# Replacements in a minibinder against a bacterial DUF1820 domain-containing protein

The target is a bacterial DUF1820 domain-containing protein.

Target sequence: MTGKTLYRVTFLSHGKVYALYARQVESGRLWGFVEVSDLVFDIHDGLVVDPTEERLRDEFAGTRTLHLPMQSVLRVEEVEKKGPSAIRDATTGEAVVTPFPVPARPR

Starting binder sequence: SEEERERAELERAKQQVDIMVFLFGRDPRFRDLVLELKRKFDEFAEKNKDAEAVKAFFLKKYDEFGKEWYKRLKQ

Predicted structure:
């Protein structure tokens, strides 16, 4: 019942603000990095289709550990249950939904 | 506007301190160090509303923390 901690991580990448859910958030091996791993996407149901969840699952499908510069991390919240994942334009704040996955790459 | 940008920069610095408290406040090796950083940052930010001054203060404390982090992990 207890024993699975869940975090909501909000970070900036390539002009977009992401909010993802993960089970691990730790300081990195190198100073200045946050390591986020064990990402959680709500698409097991099959009965509820969320294009944003599918888009983000696909974007991060090959990622075991996301290494974020700490200055790109806006907020980390320990939460009791998963809410909606999100991706928004950093300038306008509008939701971003694309027909194709956009790779997350640091610049 | 200039005021909105300055407010956003101040909020960013506060967010970064909160991230550090999250990461290092759970670690007994660094808990007192990161809580002292937060205390000094909050005190400085209350007295100084200049976003550049607050950002510079944070970067200085961030760098000092990183040096101590490396020192303690290498021991």
């Amino acid at each position: 019942m207890t024993g699975k901690t869940l975090y909501r991580v909000t970070f900036l990448s390539h002009g977009k603000v992401y909010a993802l859910y993960a089970r691990q958030v730790e300081s990195g091996r190198l100073w200045g990095f946050v390591e986020v791993s064990d990402l959680v996407f709500d698409i097991h149901d099959g009965l509820v289709v969320d294009p944003t969840e599918e888009r983000l699952r696909d974007e991060f499908a090959g990622t075991r550990t996301l290494h974020l510069p700490m200055q790109s991390v806006l907020r980390v919240e320990e939460v009791e249950k998963k809410g909606p994942s999100a991706i928004r334009d950093a300038t306008t704040g509008e939701a971003v939904v694309t027909p194709f996955p956009v790779p997350a790459r640091p610049r | 506007s200039e005021e909105e940008r300055e407010r956003a920069e101040l909020e960013r610095a506060k967010q970064q301190v909160d991230i550090m408290v999250f990461l290092f406040g759970r670690d007994p090796r660094f808990r007192d160090l990161v809580l002292e950083l937060k205390r000094k940052f909050d005190e400085f930010a209350e007295k100084n509303k200049d976003a550049e001054a607050v950002k510079a203060f944070f970067l200085k404390k961030y760098d000092e923390f990183g040096k101590e982090w490396y020192k303690r992990l290498k021991q």

Nothing here is measured in the laboratory: all structures and effects on binding are a model's predictions.

## Y to F at position 62

What does Y to F at position 62, in the binder's third helix, do to the starting design?

Predicted binding is stronger, and this mutant becomes the working design. Both rings rest against target W31 and M70, while binder M20 loses its contact with target M70. The contacts do not explain the gain, but a ring without a polar hydroxyl may suit these hydrophobic neighbors better.

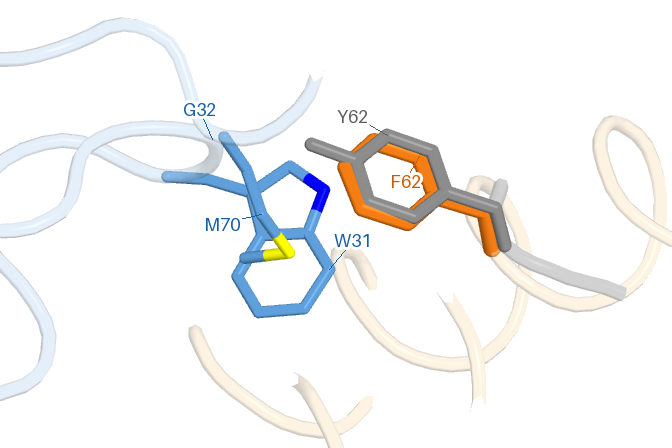
Y to F at position 62, with the old side chain in gray, the new one in orange, and target W31, G32 and M70 in blue. Dashes in these pictures mark polar contacts in a single prediction; the discussion ignores those that don't recur across predictions.

## Q to Y at position 16, F to N at 24, G to Y at 66

How do Q to Y at position 16 and F to N at 24, in the first helix, fare with G to Y at 66 in the third?

They are predicted to impair binding severely and are dropped. In the working design, Q16 hydrogen-bonds to the backbone of target M70 and V73, F24 lies against target S27 and W31, and G66 grazes that same tryptophan. The mutant cannot be placed reliably, so lost hydrogen bonds, lost aromatic packing and crowding all remain possible causes.

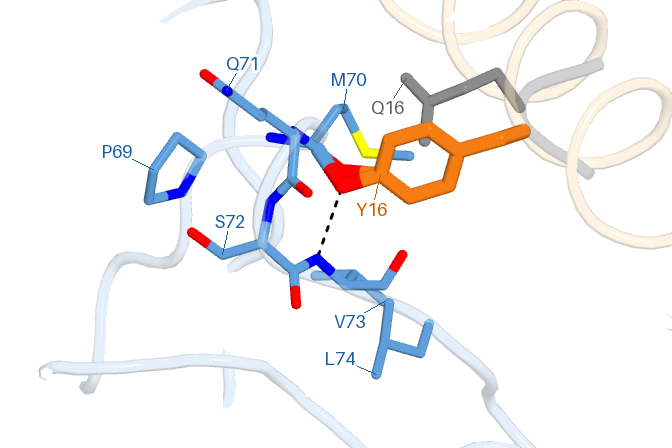
Q to Y at position 16, beside target residues P69 through L74.

## K to P at position 67

What follows from K to P at position 67, in the third helix?

Predicted binding is weaker, so K67 stays. Neither side chain holds a lasting contact with the target. New contacts form with target G28 and W31, but binder Q16 loses its hydrogen bond to target V73, and binder I19 leaves target M70. Proline lacks the backbone hydrogen that a helix uses for bonding, so it may distort the helix and shift the interface.

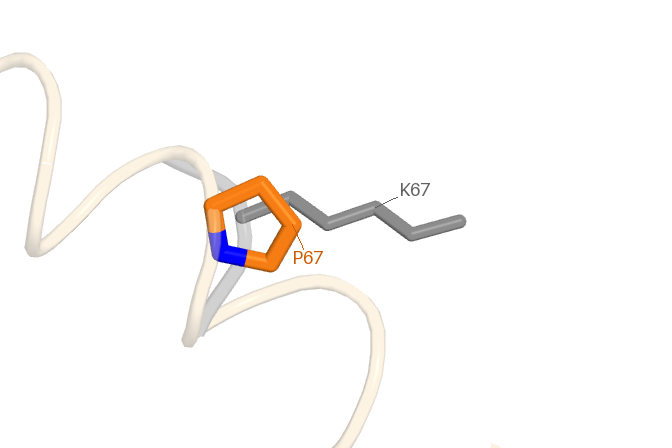
K to P at position 67, with no target residue near enough to be drawn.

## R to V at position 12, Q to I at 15, L to V at 23

What happens when the first helix takes R to V at position 12, Q to I at 15 and L to V at 23?

The set is predicted to destabilize the complex greatly and is not kept. Beforehand, binder R12 hydrogen-bonds to the backbone of target Q71 and V73, binder Q15 brushes target L74, and binder L23 meets target E26, V34 and M70. No dependable arrangement emerges for the mutant. Valine cannot make arginine's side-chain hydrogen bonds, and three beta-branched residues may also weaken the helix.

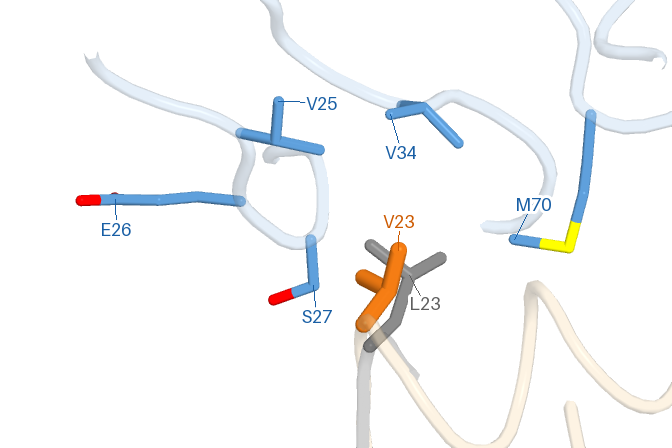
L to V at position 23, near target V25, E26, S27, V34 and M70.

## Q to Y at position 15, F to M at 62, G to W at 66

Does binding change with Q to Y at position 15, F to M at 62 and G to W at 66?

Predicted binding is far weaker, and the working design stands. The replacements remove binder F62's ring from target W31 and M70, and put large rings where the binder only skims target L74 and W31. Crowding or lost ring packing could be responsible, but the mutant's placement is too uncertain to tell.

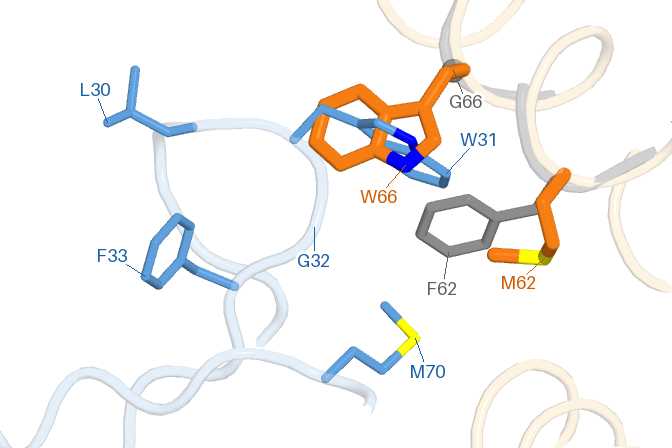
F to M at position 62 and G to W at 66, overlaid on the working design's pose near target L30, W31, G32, F33 and M70.

## I to L at position 19, R to V at 26, F to M at 62

What comes of I to L at position 19 in the first helix, R to V at 26 in the following loop, and F to M at 62?

This mutant is predicted to be very harmful to binding and is set aside. In the working design, I19 sits against target M70 and V73, and R26 lightly touches target Y7 and E78. The new contacts cannot be modelled with confidence. Methionine at binder position 62 is shared with the previous mutant, which makes it a suspect, although neither mutant isolates it.

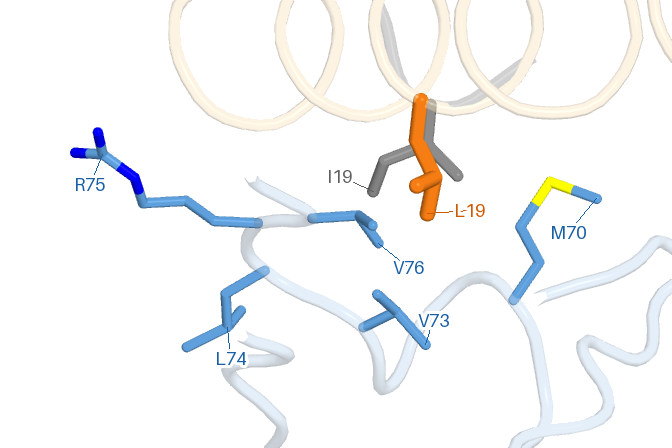
I to L at position 19, overlaid on the working design's pose near target M70 and V73 through V76.

## Q to E at position 15

What is the effect of Q to E at position 15 alone?

It is predicted to impair binding, so the working design is unchanged. Both side chains make only glancing contact with target L74, and the contacts offer no clear explanation. One possibility is that a negative charge is costly beside this hydrophobic residue.

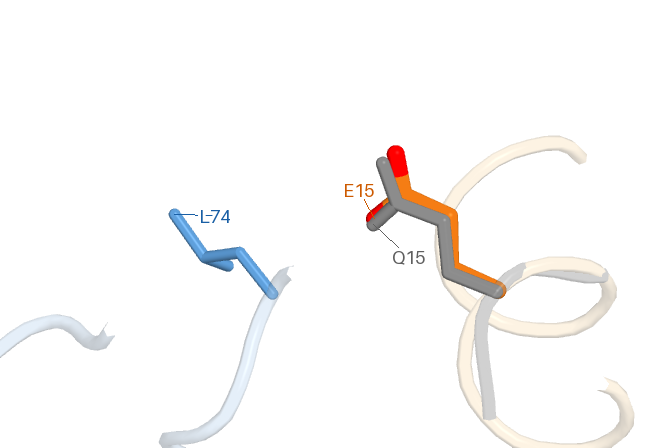
Q to E at position 15, next to target L74.

## R to Y at position 12, Q to E at 15, R to K at 26

How does the binder fare with R to Y at position 12, Q to E at 15 and R to K at 26 together?

The combination is predicted to improve binding, and all three replacements enter the working design. Like the arginine, binder Y12 contacts target L74 and hydrogen-bonds to the backbone of Q71. It trades the backbone bond to target V73 for one to F100, and adds packing against target V97, P99 and F100. Binder Q16 and K55 also meet target F100. Binder E15 grazes target L74 and R75, while binder K26 has no lasting partner.

Since Q to E at position 15 is unfavorable alone, the tyrosine's reach to the target's hydrophobic loop is a plausible source of the gain, though it is not tested separately.

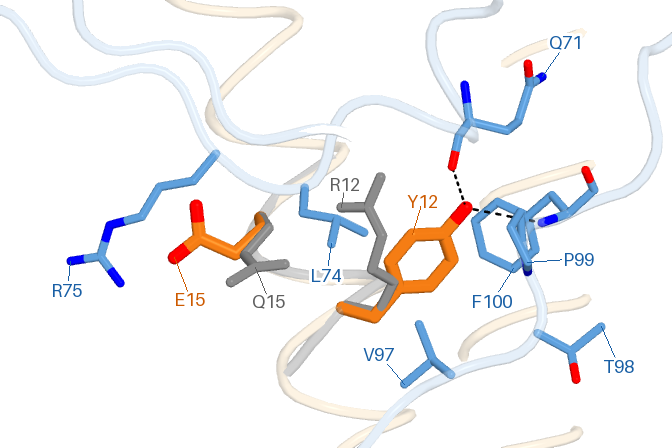
R to Y at position 12 and Q to E at 15, with the old binder overlaid on the new pose, near target Q71, L74, R75 and V97 through F100.

## A to G at position 8, L to I at 23, K to M at 26

What results from A to G at position 8, L to I at 23 and K to M at 26, in the first helix and its adjoining loop?

Predicted binding is much weaker, and none is carried forward. Before the change, binder A8 just reaches target A95 and V97, binder K26 has no steady contact, and binder L23 nestles against target E26, S27 and V34. The model finds no trustworthy fit afterward. Glycine may loosen the helix, or position 23 may tolerate beta-branching poorly, which would also fit the earlier valine mutant.

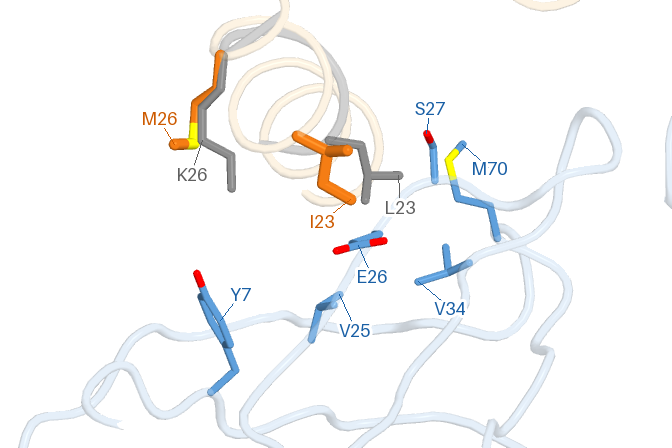
L to I at position 23 and K to M at 26, overlaid on the working design's pose near target Y7, V25, E26, S27, V34 and M70.

## S to G at position 1, E to I at 9, L to M at 73

What do S to G at position 1, E to I at 9 and L to M at 73 do together?

They are predicted to stabilize the complex and join the working design. Binder positions 1 and 73 lie in loops, with no steady target contact before or after. In the first helix, E9 touches target V97, whereas I9 lies against target F100. Binder A13 also gains target F100, and binder F62 gains target V102, although binder Q16 and M20 lose some packing. A more hydrophobic setting for target F100 may explain the gain, but no replacement is isolated.

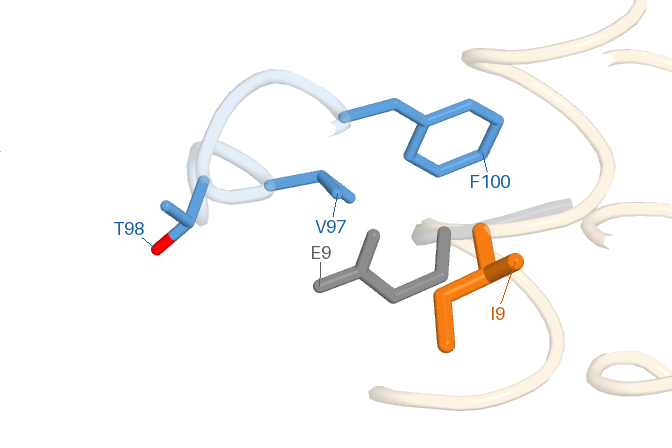
E to I at position 9, beside target V97, T98 and F100.

## M to L at position 20, K to M at 55, F to I at 62

How does the complex respond to M to L at position 20 in the first helix, with K to M at 55 and F to I at 62 in the third?

The replacements are predicted to destabilize it sharply and are discarded. Binder L20 packs more fully against target M70, but binder M55 loses the lysine's contact with target F100. Where binder F62 rests on target W31, M70 and V102, the isoleucine merely brushes W31 and P103. Binder I9 and Y12 also lose contacts with the target's F100 loop. The smaller side chain at 62 may leave this region underfilled, though the other replacements could contribute.

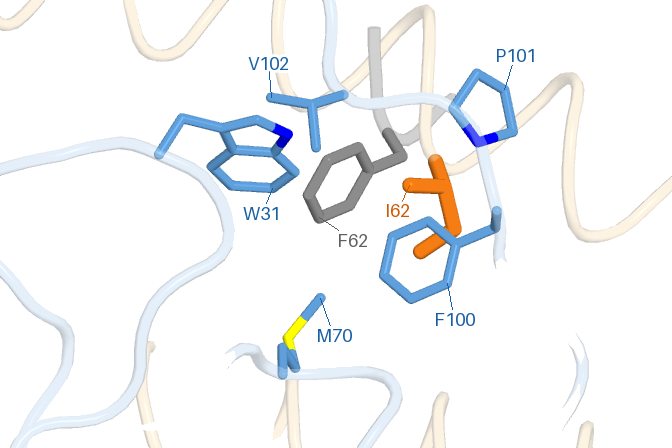
F to I at position 62, among target W31, M70, F100, P101 and V102.

## F to V at position 62, F to W at 65, Y to F at 70

What if the third helix carries F to V at position 62, F to W at 65 and Y to F at 70?

Predicted binding is far weaker, so the existing rings stay. All three contact target W31, and binder Y70 also lies against target R105 and P106, with a hydrogen bond to R105. The mutant has no reliable bound arrangement. Loss of the ring at 62, extra bulk at 65 or loss of the hydroxyl at 70 could each matter.

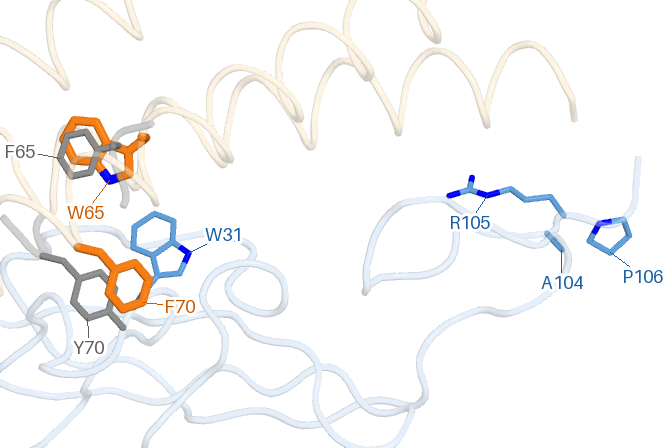
Y to F at position 70 and F to W at 65, near target W31, A104, R105 and P106.

## W to F at position 69

What does W to F at position 69, in the third helix, do to binding?

It is predicted to be harmless but brings no clear gain, and the working design keeps W69. Either ring contacts target R29, L30 and W31, suggesting that the smaller aromatic suffices. Elsewhere, binder Y70 gains a hydrogen bond to the backbone of target W31, while contacts with target V102 and P106 are lost.

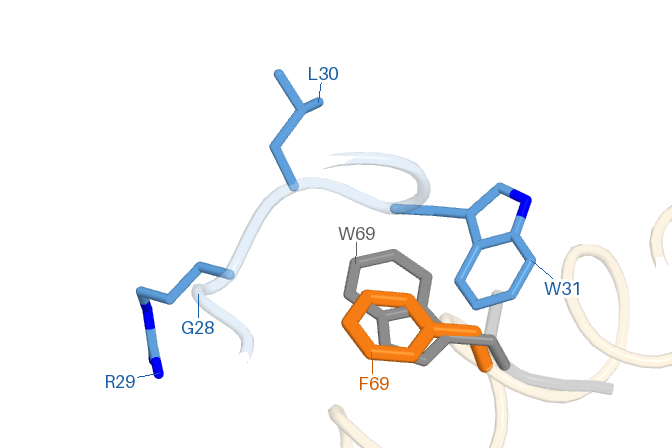
W to F at position 69, beside target G28, R29, L30 and W31.

## F to L at position 22, F to I at 58, L to R at 59

How does F to L at position 22, in the first helix, fare with F to I at 58 and L to R at 59 in the third?

The set is predicted to be harmful and is left out. Binder F22 spans target Y7, V25 and V76, whereas leucine reaches only V76. Binder I58 retains the contact with target F100, but binder R59 gives it up and only grazes target P101. Reduced coverage of one hydrophobic patch and a new charge near another may outweigh the packing gained by binder I19 and M20.

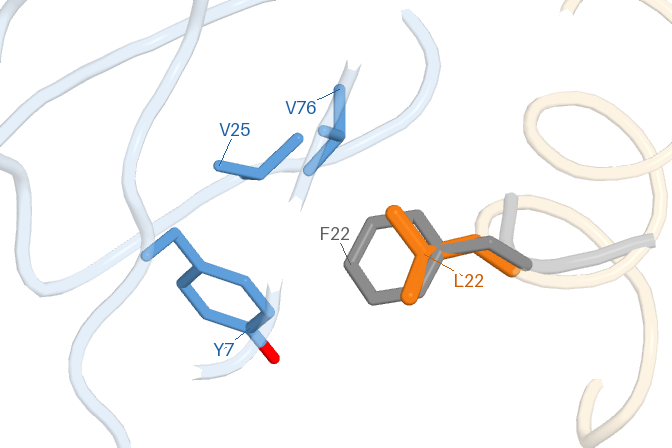
F to L at position 22, with target Y7, V25 and V76.

## F to Y at position 22, K to R at 55, F to W at 58

What is the outcome of F to Y at position 22, K to R at 55 and F to W at 58?

Together they are predicted to impair binding greatly, and the working design stays as it is. Binder Y22 keeps target Y7 and V76 but loses V25. Binder positions 55 and 58 both let go of target F100, and binder I9 and Y12 lose contacts with the same loop. Each replacement is chemically conservative but larger, so the added bulk may displace that loop.

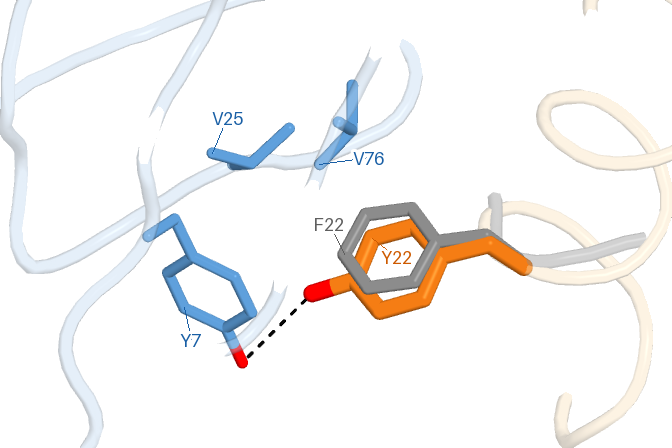
F to Y at position 22, with target Y7, V25 and V76.

## K to L at position 55

What happens with K to L at position 55 alone?

Predicted binding is about the same, and K55 is retained. Both side chains lie against target F100, suggesting that lysine contributes its hydrocarbon stem more than its charge. Binder A13 and F58 lose their packing against target F100, and binder Y12 loses its hydrogen bond to it. Loss of that bond alone is therefore unlikely to explain the earlier setbacks.

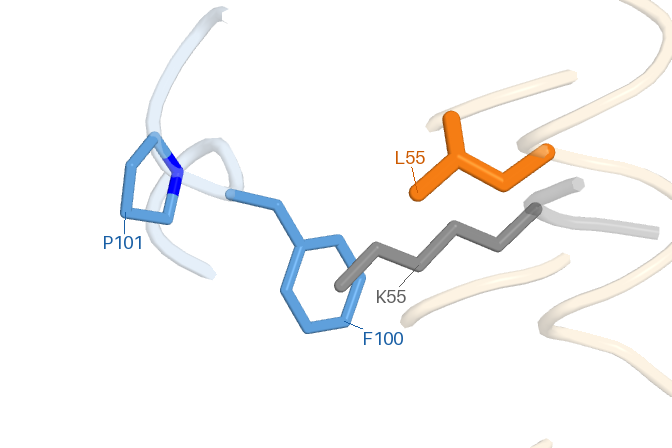
K to L at position 55, beside target F100 and P101.

## The resulting design

The best design carries S to G at position 1, E to I at 9, R to Y at 12, Q to E at 15, R to K at 26, Y to F at 62 and L to M at 73. Its predicted binding is far stronger than that of the starting design, and its interface is modelled with confidence.

Final binder sequence: GEEERERAILEYAKEQVDIMVFLFGKDPRFRDLVLELKRKFDEFAEKNKDAEAVKAFFLKKFDEFGKEWYKRMKQ

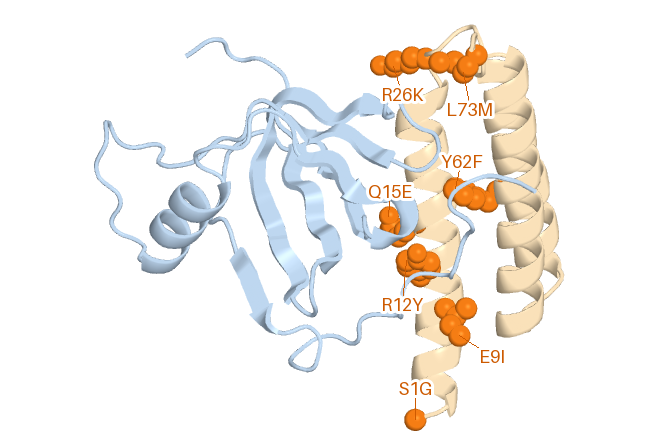
The whole final complex, with the target in pale blue, the binder in pale orange, and side chains that differ from the start as orange spheres.

## What this target wants from a binder

The predictions favor nonpolar packing around two target rings, W31 and F100. Target W31 is met by the binder's aromatic F24, F62, F65, W69 and Y70. Phenylalanine is preferred to tyrosine at 62, and serves about as well as tryptophan at 69. Target F100 is met by binder I9, Y12, A13, F58 and L59, along with lysine or leucine at 55.

Along the first helix, the favored design uses Y12 and Q16 to hydrogen-bond to the target backbone. Its hydrophobic I19, F22 and L23 cover target V73, the Y7/V25/V76 patch and V34/M70, respectively. Binder E15 forms a salt bridge with target R75 in the final model, although it is unfavorable when introduced alone.

The predictions disfavor proline at binder position 67. They also disfavor combinations that remove the ring at 62, put a beta-branched residue at 23, add a large ring at 66, or replace Q16 or F22, though these warnings rest on grouped replacements and do not establish single causes.